# Designing an Antibody Against a PaaI Family Thioesterase

Target, an archaeal PaaI family thioesterase: MIGSDLFREHLEIKVDEIRDGYAKMSLEITTKHTNAHGFTHGGVLFALADCAFAEAVNFGKRQAVAIQVSINYLRPTSEGDILTAEATTVSDGKSLTLCSVTIKKEDKDVALFSGLAYKIRPDKKI

Starting antibody Fv: VH: EVQLVESGGGLVQPGGSLRLSCAASGFTISTGPIHWVRQAPGKGLEWVASIRRRLDKSSYADSVKGRFTISADTSKNTAYLQMNSLRAEDTAVYYCARKDTDSDDPFHGRFLHYWGQGTLVTVSS VL: DIQMTQSPSSLSASVGDRVTITCRASQSIIGIRLAWYQQKPGKAPKLLIYSDSYLQSGVPSRFSGSRSGTDFTLTISSLQPEDFATYYCQQRYDSYSYTFGQGTKVELK

The site spans strand residues including Lys14, Ser26, Glu28 and Ile82, and loop residues including Phe39, Arg75 to Glu79 and Glu106. Antibody residues are prefixed H: (heavy) or L: (light) and numbered sequentially along each chain; unprefixed residues are the target's. Each mutant is made from and compared with the incumbent, the best design so far. All structures and binding effects are computed and would need experimental confirmation.

## Mutant 1

What does asparagine do in place of L:Arg92, which forms a salt bridge with Glu79?

Result: The mutant ranks better and becomes the incumbent. L:Asn92 hydrogen-bonds to Glu79, suggesting that a neutral polar partner suffices.

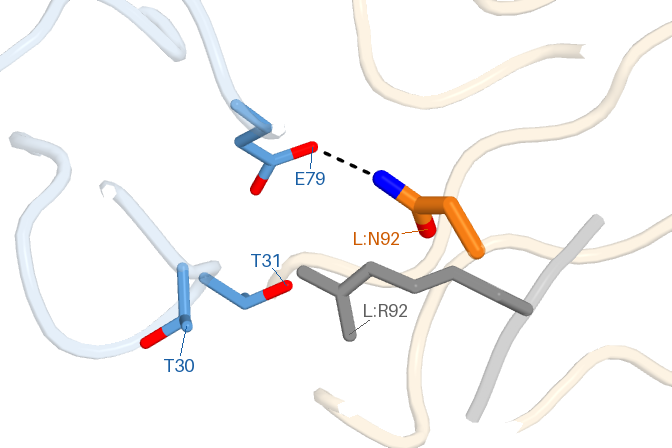
Asparagine in place of L:Arg92 near Thr30, Thr31 and Glu79, with the old side chain gray, the new orange and the target blue. Each close-up shows one of several predicted models, with close polar atoms joined by dashes; a bond that most other predictions lack is treated as absent in the text.

## Mutant 2

H:Gly109 hydrogen-bonds to Ser78 through its backbone, and L:Tyr93 rests against Thr31. What if they become asparagine and leucine, respectively?

Result: The pair is predicted to be very harmful. No reliable pose emerges, and either substitution could be responsible.

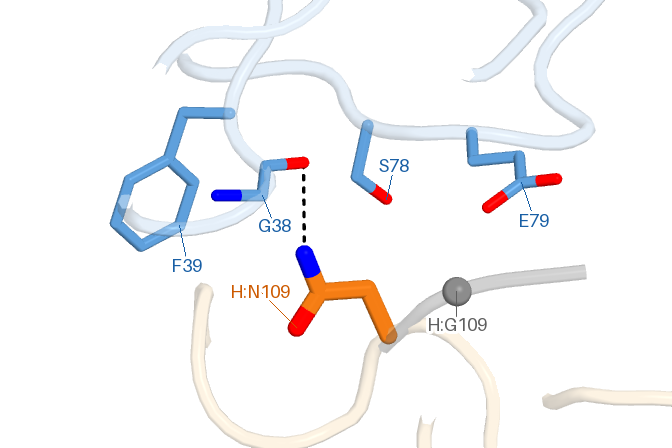
Asparagine in place of H:Gly109, near Ser78 and Glu79.

## Mutant 3

H:Gly32 grazes Ile82, while H:Arg54 packs against Ile82 and Thr84. How do valine at the first and glutamine at the second fare?

Result: They are predicted to improve binding greatly, and both carry forward. H:Val32 meets Glu106, while H:Gln54 keeps the packing and hydrogen-bonds to Ser26. Either added contact may contribute.

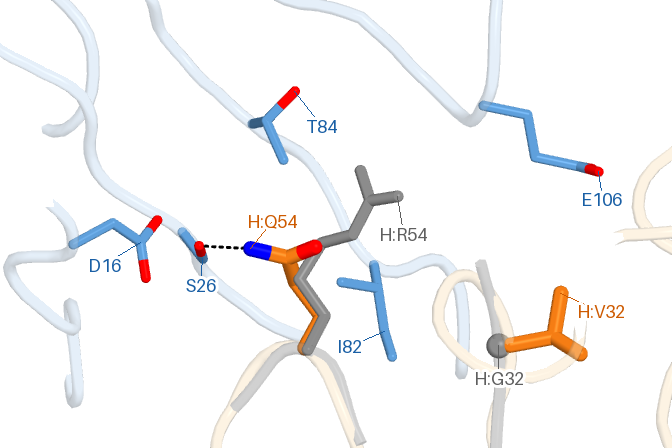
Valine in place of H:Gly32 and glutamine in place of H:Arg54, with Ser26, Ile82, Thr84 and Glu106.

## Mutant 4

H:Thr31 brushes Ile82 and Glu106, H:Pro33 leans on Ile82, and H:Gly109 now only skims Ser78 and Glu79. What follows from serine, isoleucine and leucine, respectively?

Result: This mutant is far inferior by the score. The pose shifts, H:Ser31 has no lasting contact, and H:Ile33 and H:Leu109 hardly reach the target. Disturbed CDR-H2 packing may contribute.

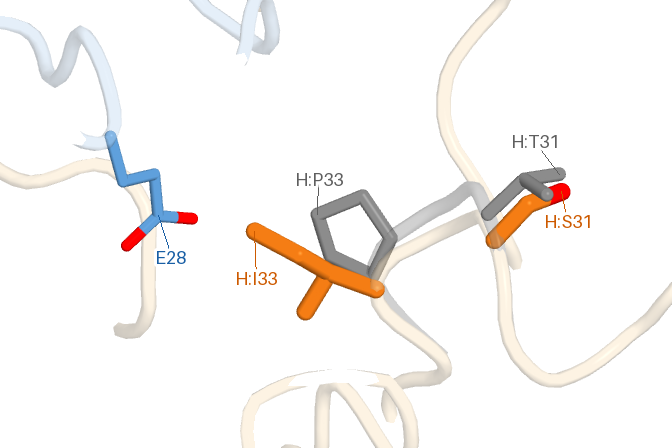
Serine in place of H:Thr31 and isoleucine in place of H:Pro33 near Glu28, with the old binder overlaid on the new pose.

## Mutant 5

H:Lys99 hydrogen-bonds to Ser78 and the Glu79 backbone, packs against Gly80 and salt-bridges Asp81. L:Gly31 grazes Thr31, and L:Arg33 grazes Ala36 to Gly38. What about arginine, alanine and leucine, in that order?

Result: The combination is predicted to be strongly deleterious, with no dependable pose. Arginine keeps the charge but may fit lysine's niche poorly; the light-chain substitutions could also be responsible.

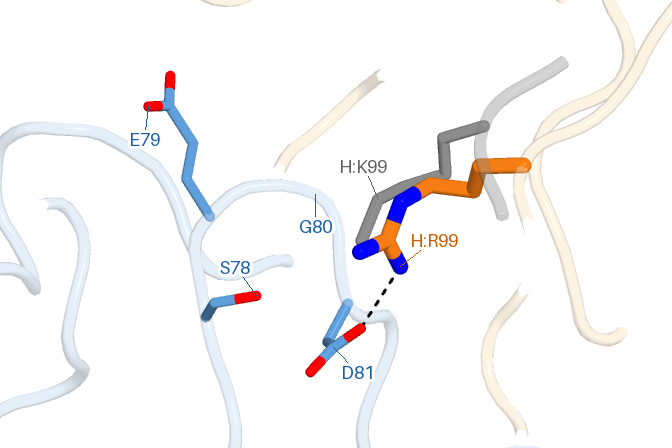
Arginine in place of H:Lys99, beside Ser78 to Asp81.

## Mutant 6

H:Arg52 salt-bridges Glu28 and packs against it and Ile82. What happens with asparagine there, plus isoleucine in place of the lightly touching H:Thr31?

Result: The mutant ranks far worse. H:Ile31 packs against Glu106, and H:Asn52 retains Ile82 but offers Glu28 only a hydrogen bond. Losing the charge pair is a plausible cause.

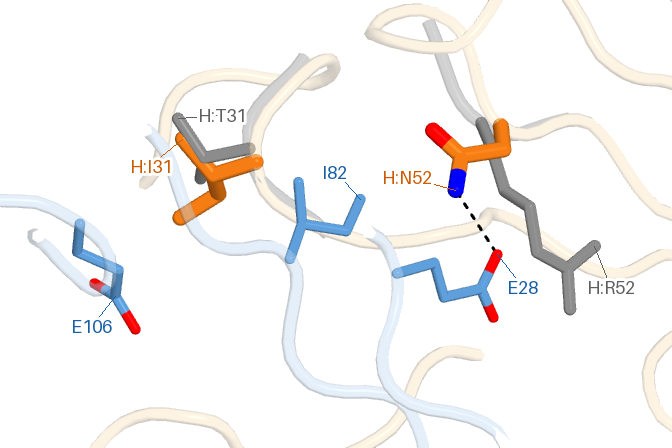
Asparagine in place of H:Arg52 and isoleucine in place of H:Thr31, with Glu28, Ile82 and Glu106.

## Mutant 7

H:Pro106 lies against Phe39 and Pro76. How does alanine fare there, with tryptophan in place of H:Arg52 and tyrosine in place of H:Lys99, the partners of Glu28 and Asp81?

Result: Predicted binding is severely impaired, and no convincing pose is found. Trading positive charges for bulky rings probably suits this acidic patch poorly.

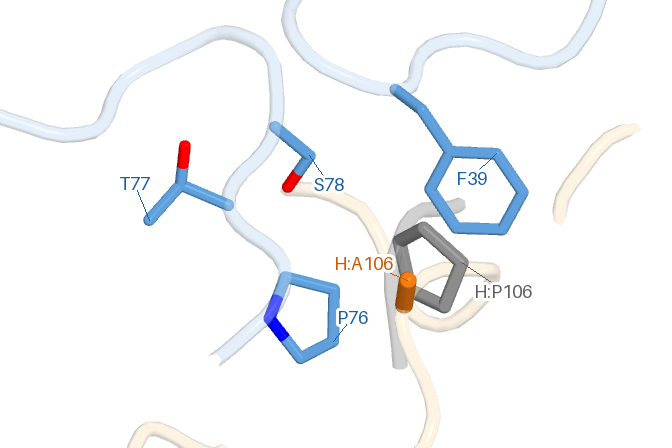
Alanine in place of H:Pro106, near Phe39 and Pro76.

## Mutant 8

What about valine in place of H:Arg52, which pairs with Glu28, and glutamate in place of L:Asn92, which hydrogen-bonds to Glu79?

Result: The mutant ranks worse. H:Val52 keeps only Ile82, although H:Arg110 picks up Glu28. L:Glu92 sits near the like-charged Glu79, so repulsion may add to the cost.

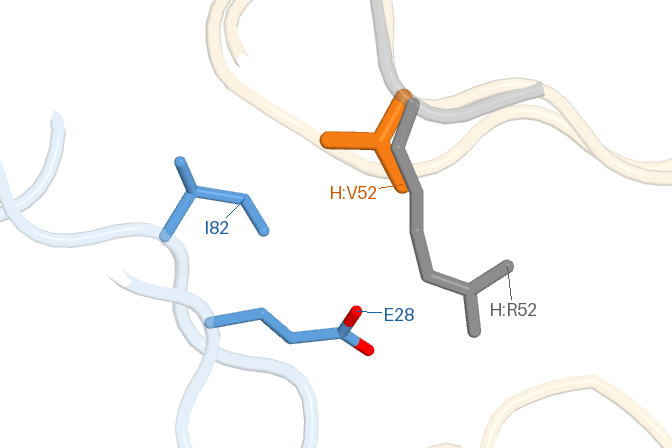
Valine in place of H:Arg52, with Glu28 and Ile82.

## Mutant 9

H:Lys99 pairs with Asp81, while H:Asp104 salt-bridges Arg75 and contacts Pro76. What if they become aspartate and glutamate, respectively?

Result: A very harmful effect is predicted, without a trustworthy pose. Reversing the charge beside Asp81 is the likelier cause, though it is not isolated.

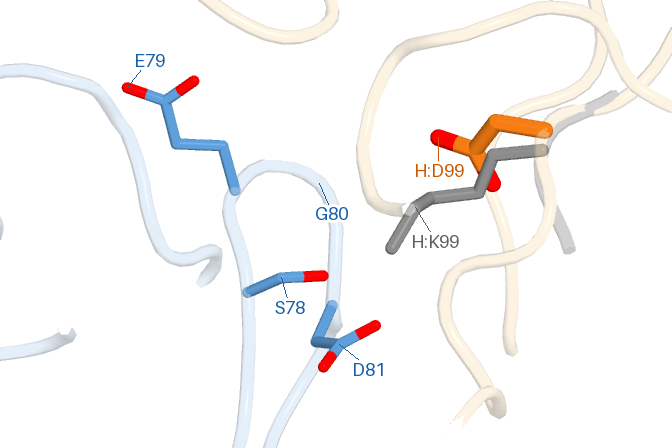
Aspartate in place of H:Lys99 near Ser78 to Asp81, overlaid on the earlier design's pose.

## Mutant 10

H:Ser103 lightly touches Lys105, as H:Gly109 does Ser78 and Glu79. What comes of glycine in place of the serine and leucine in place of the glycine?

Result: By the score, this mutant is far inferior. Contacts remain faint and do not explain the drop. H:Gly109 may permit a loop shape that larger residues disfavor.

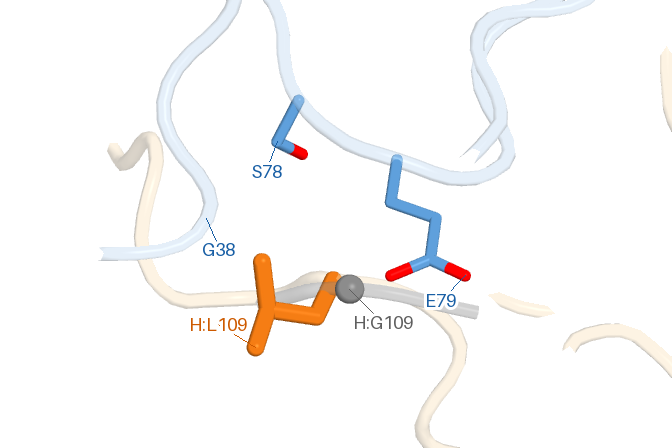
Leucine in place of H:Gly109, with Gly38, Ser78 and Glu79.

## Mutant 11

L:Tyr96 hydrogen-bonds to Glu12 and packs against Thr30. What does isoleucine do there, alongside alanine in place of H:Pro106, which touches Phe39 and Pro76?

Result: The pair is predicted to be neutral, so the incumbent stays. H:Ala106 keeps only Phe39, and L:Ile96 makes no steady contact. A new salt bridge from H:Arg110 to Glu79 may compensate.

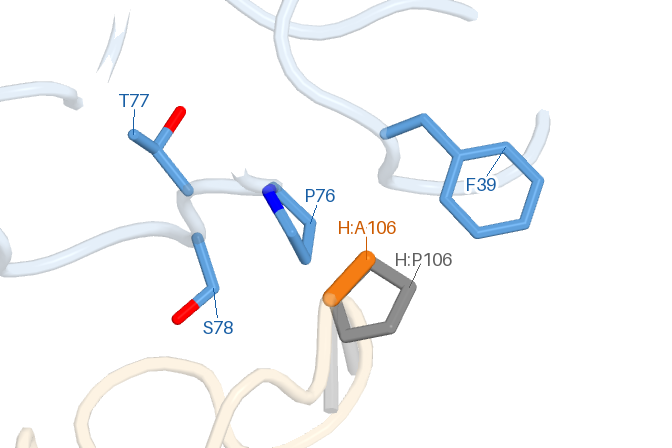
Alanine in place of H:Pro106, beside Phe39 and Pro76.

## Mutant 12

How does isoleucine alone fare in place of H:Pro33, which rests on Ile82?

Result: It is predicted to be harmless but is not adopted. H:Ile33 reaches Glu28 and Gly80 as well as Ile82, so broader packing is not automatically a gain.

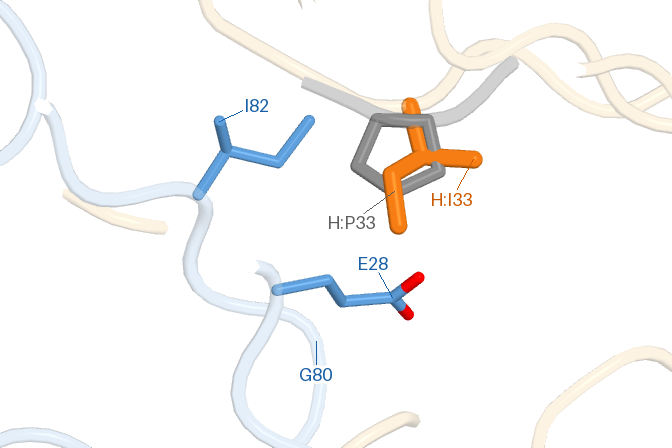
Isoleucine in place of H:Pro33, with Glu28, Gly80 and Ile82.

## Mutant 13

H:Asp56 packs against and salt-bridges Lys14. What about serine there, with valine in place of H:Pro33 beside Ile82?

Result: The ranking hardly moves, and the incumbent remains. H:Val33 keeps Ile82, while H:Ser56 only brushes Lys14, suggesting that this salt bridge is dispensable.

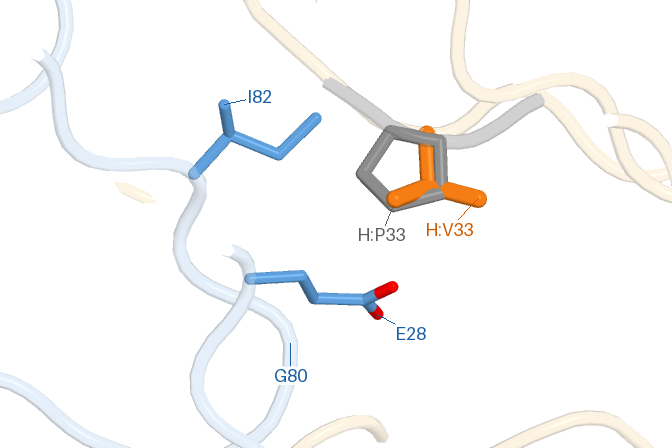
Valine in place of H:Pro33, near Glu28, Gly80 and Ile82.

## Mutant 14

H:Pro33 contacts Ile82, H:Asp100 has no stable contact, and H:Thr101 hydrogen-bonds to Lys105 and Glu106. What do isoleucine, serine and aspartate do, respectively?

Result: The trio is predicted to be beneficial and is kept. H:Ile33 again spans Glu28, Gly80 and Ile82, H:Ser100 remains unengaged, and H:Asp101 only grazes Glu106. Since H:Ile33 alone is neutral, the CDR-H3 substitutions probably contribute, though their contacts do not show how.

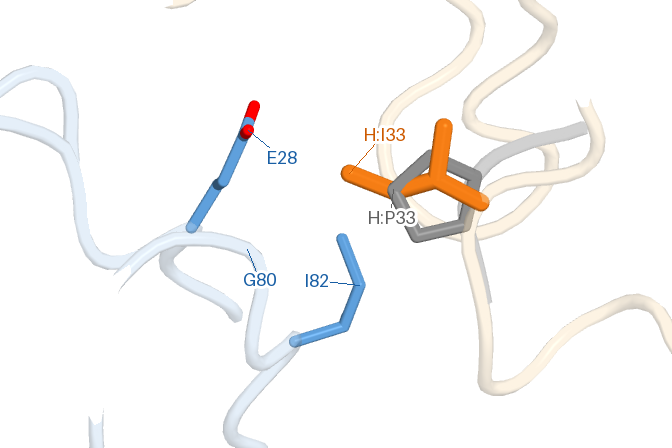
Isoleucine in place of H:Pro33, beside Glu28, Gly80 and Ile82.

## What the target wants

Mutant 14 is the best design, ranking far better than the start with a confidently predicted interface. It carries L:Asn92, H:Val32, H:Ile33, H:Gln54, H:Ser100 and H:Asp101.

Final sequence: VH: EVQLVESGGGLVQPGGSLRLSCAASGFTISTVIIHWVRQAPGKGLEWVASIRRQLDKSSYADSVKGRFTISADTSKNTAYLQMNSLRAEDTAVYYCARKSDDSDDPFHGRFLHYWGQGTLVTVSS VL: DIQMTQSPSSLSASVGDRVTITCRASQSIIGIRLAWYQQKPGKAPKLLIYSDSYLQSGVPSRFSGSRSGTDFTLTISSLQPEDFATYYCQQNYDSYSYTFGQGTKVELK

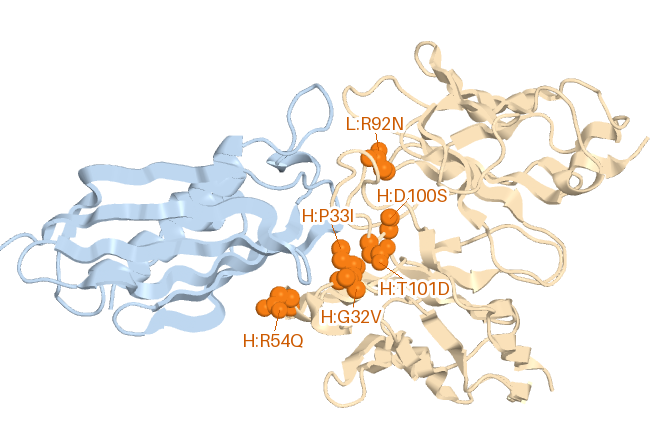
The final complex, with the target pale blue, the binder pale orange and side chains that differ from the start as orange spheres.

The predictions favor positive side chains at H:Arg52 and H:Lys99, facing Glu28 and Asp81, and neutral polar ones at L:Asn92 and H:Gln54, facing Glu79 and Ser26. Nonpolar H:Val32, H:Ile33 and H:Leu55 pack against Glu106 or the surface around Ile82, while H:Phe107 covers Phe39 and H:Asp104 pairs with Arg75. H:Asp56, H:Pro106 and L:Tyr96 appear more forgiving.

The predictions argue against placing acids at H:99 or L:92 and against replacing H:Arg52, H:Lys99 or H:Gly109. Every mutant that does so ranks worse, although each also carries other substitutions.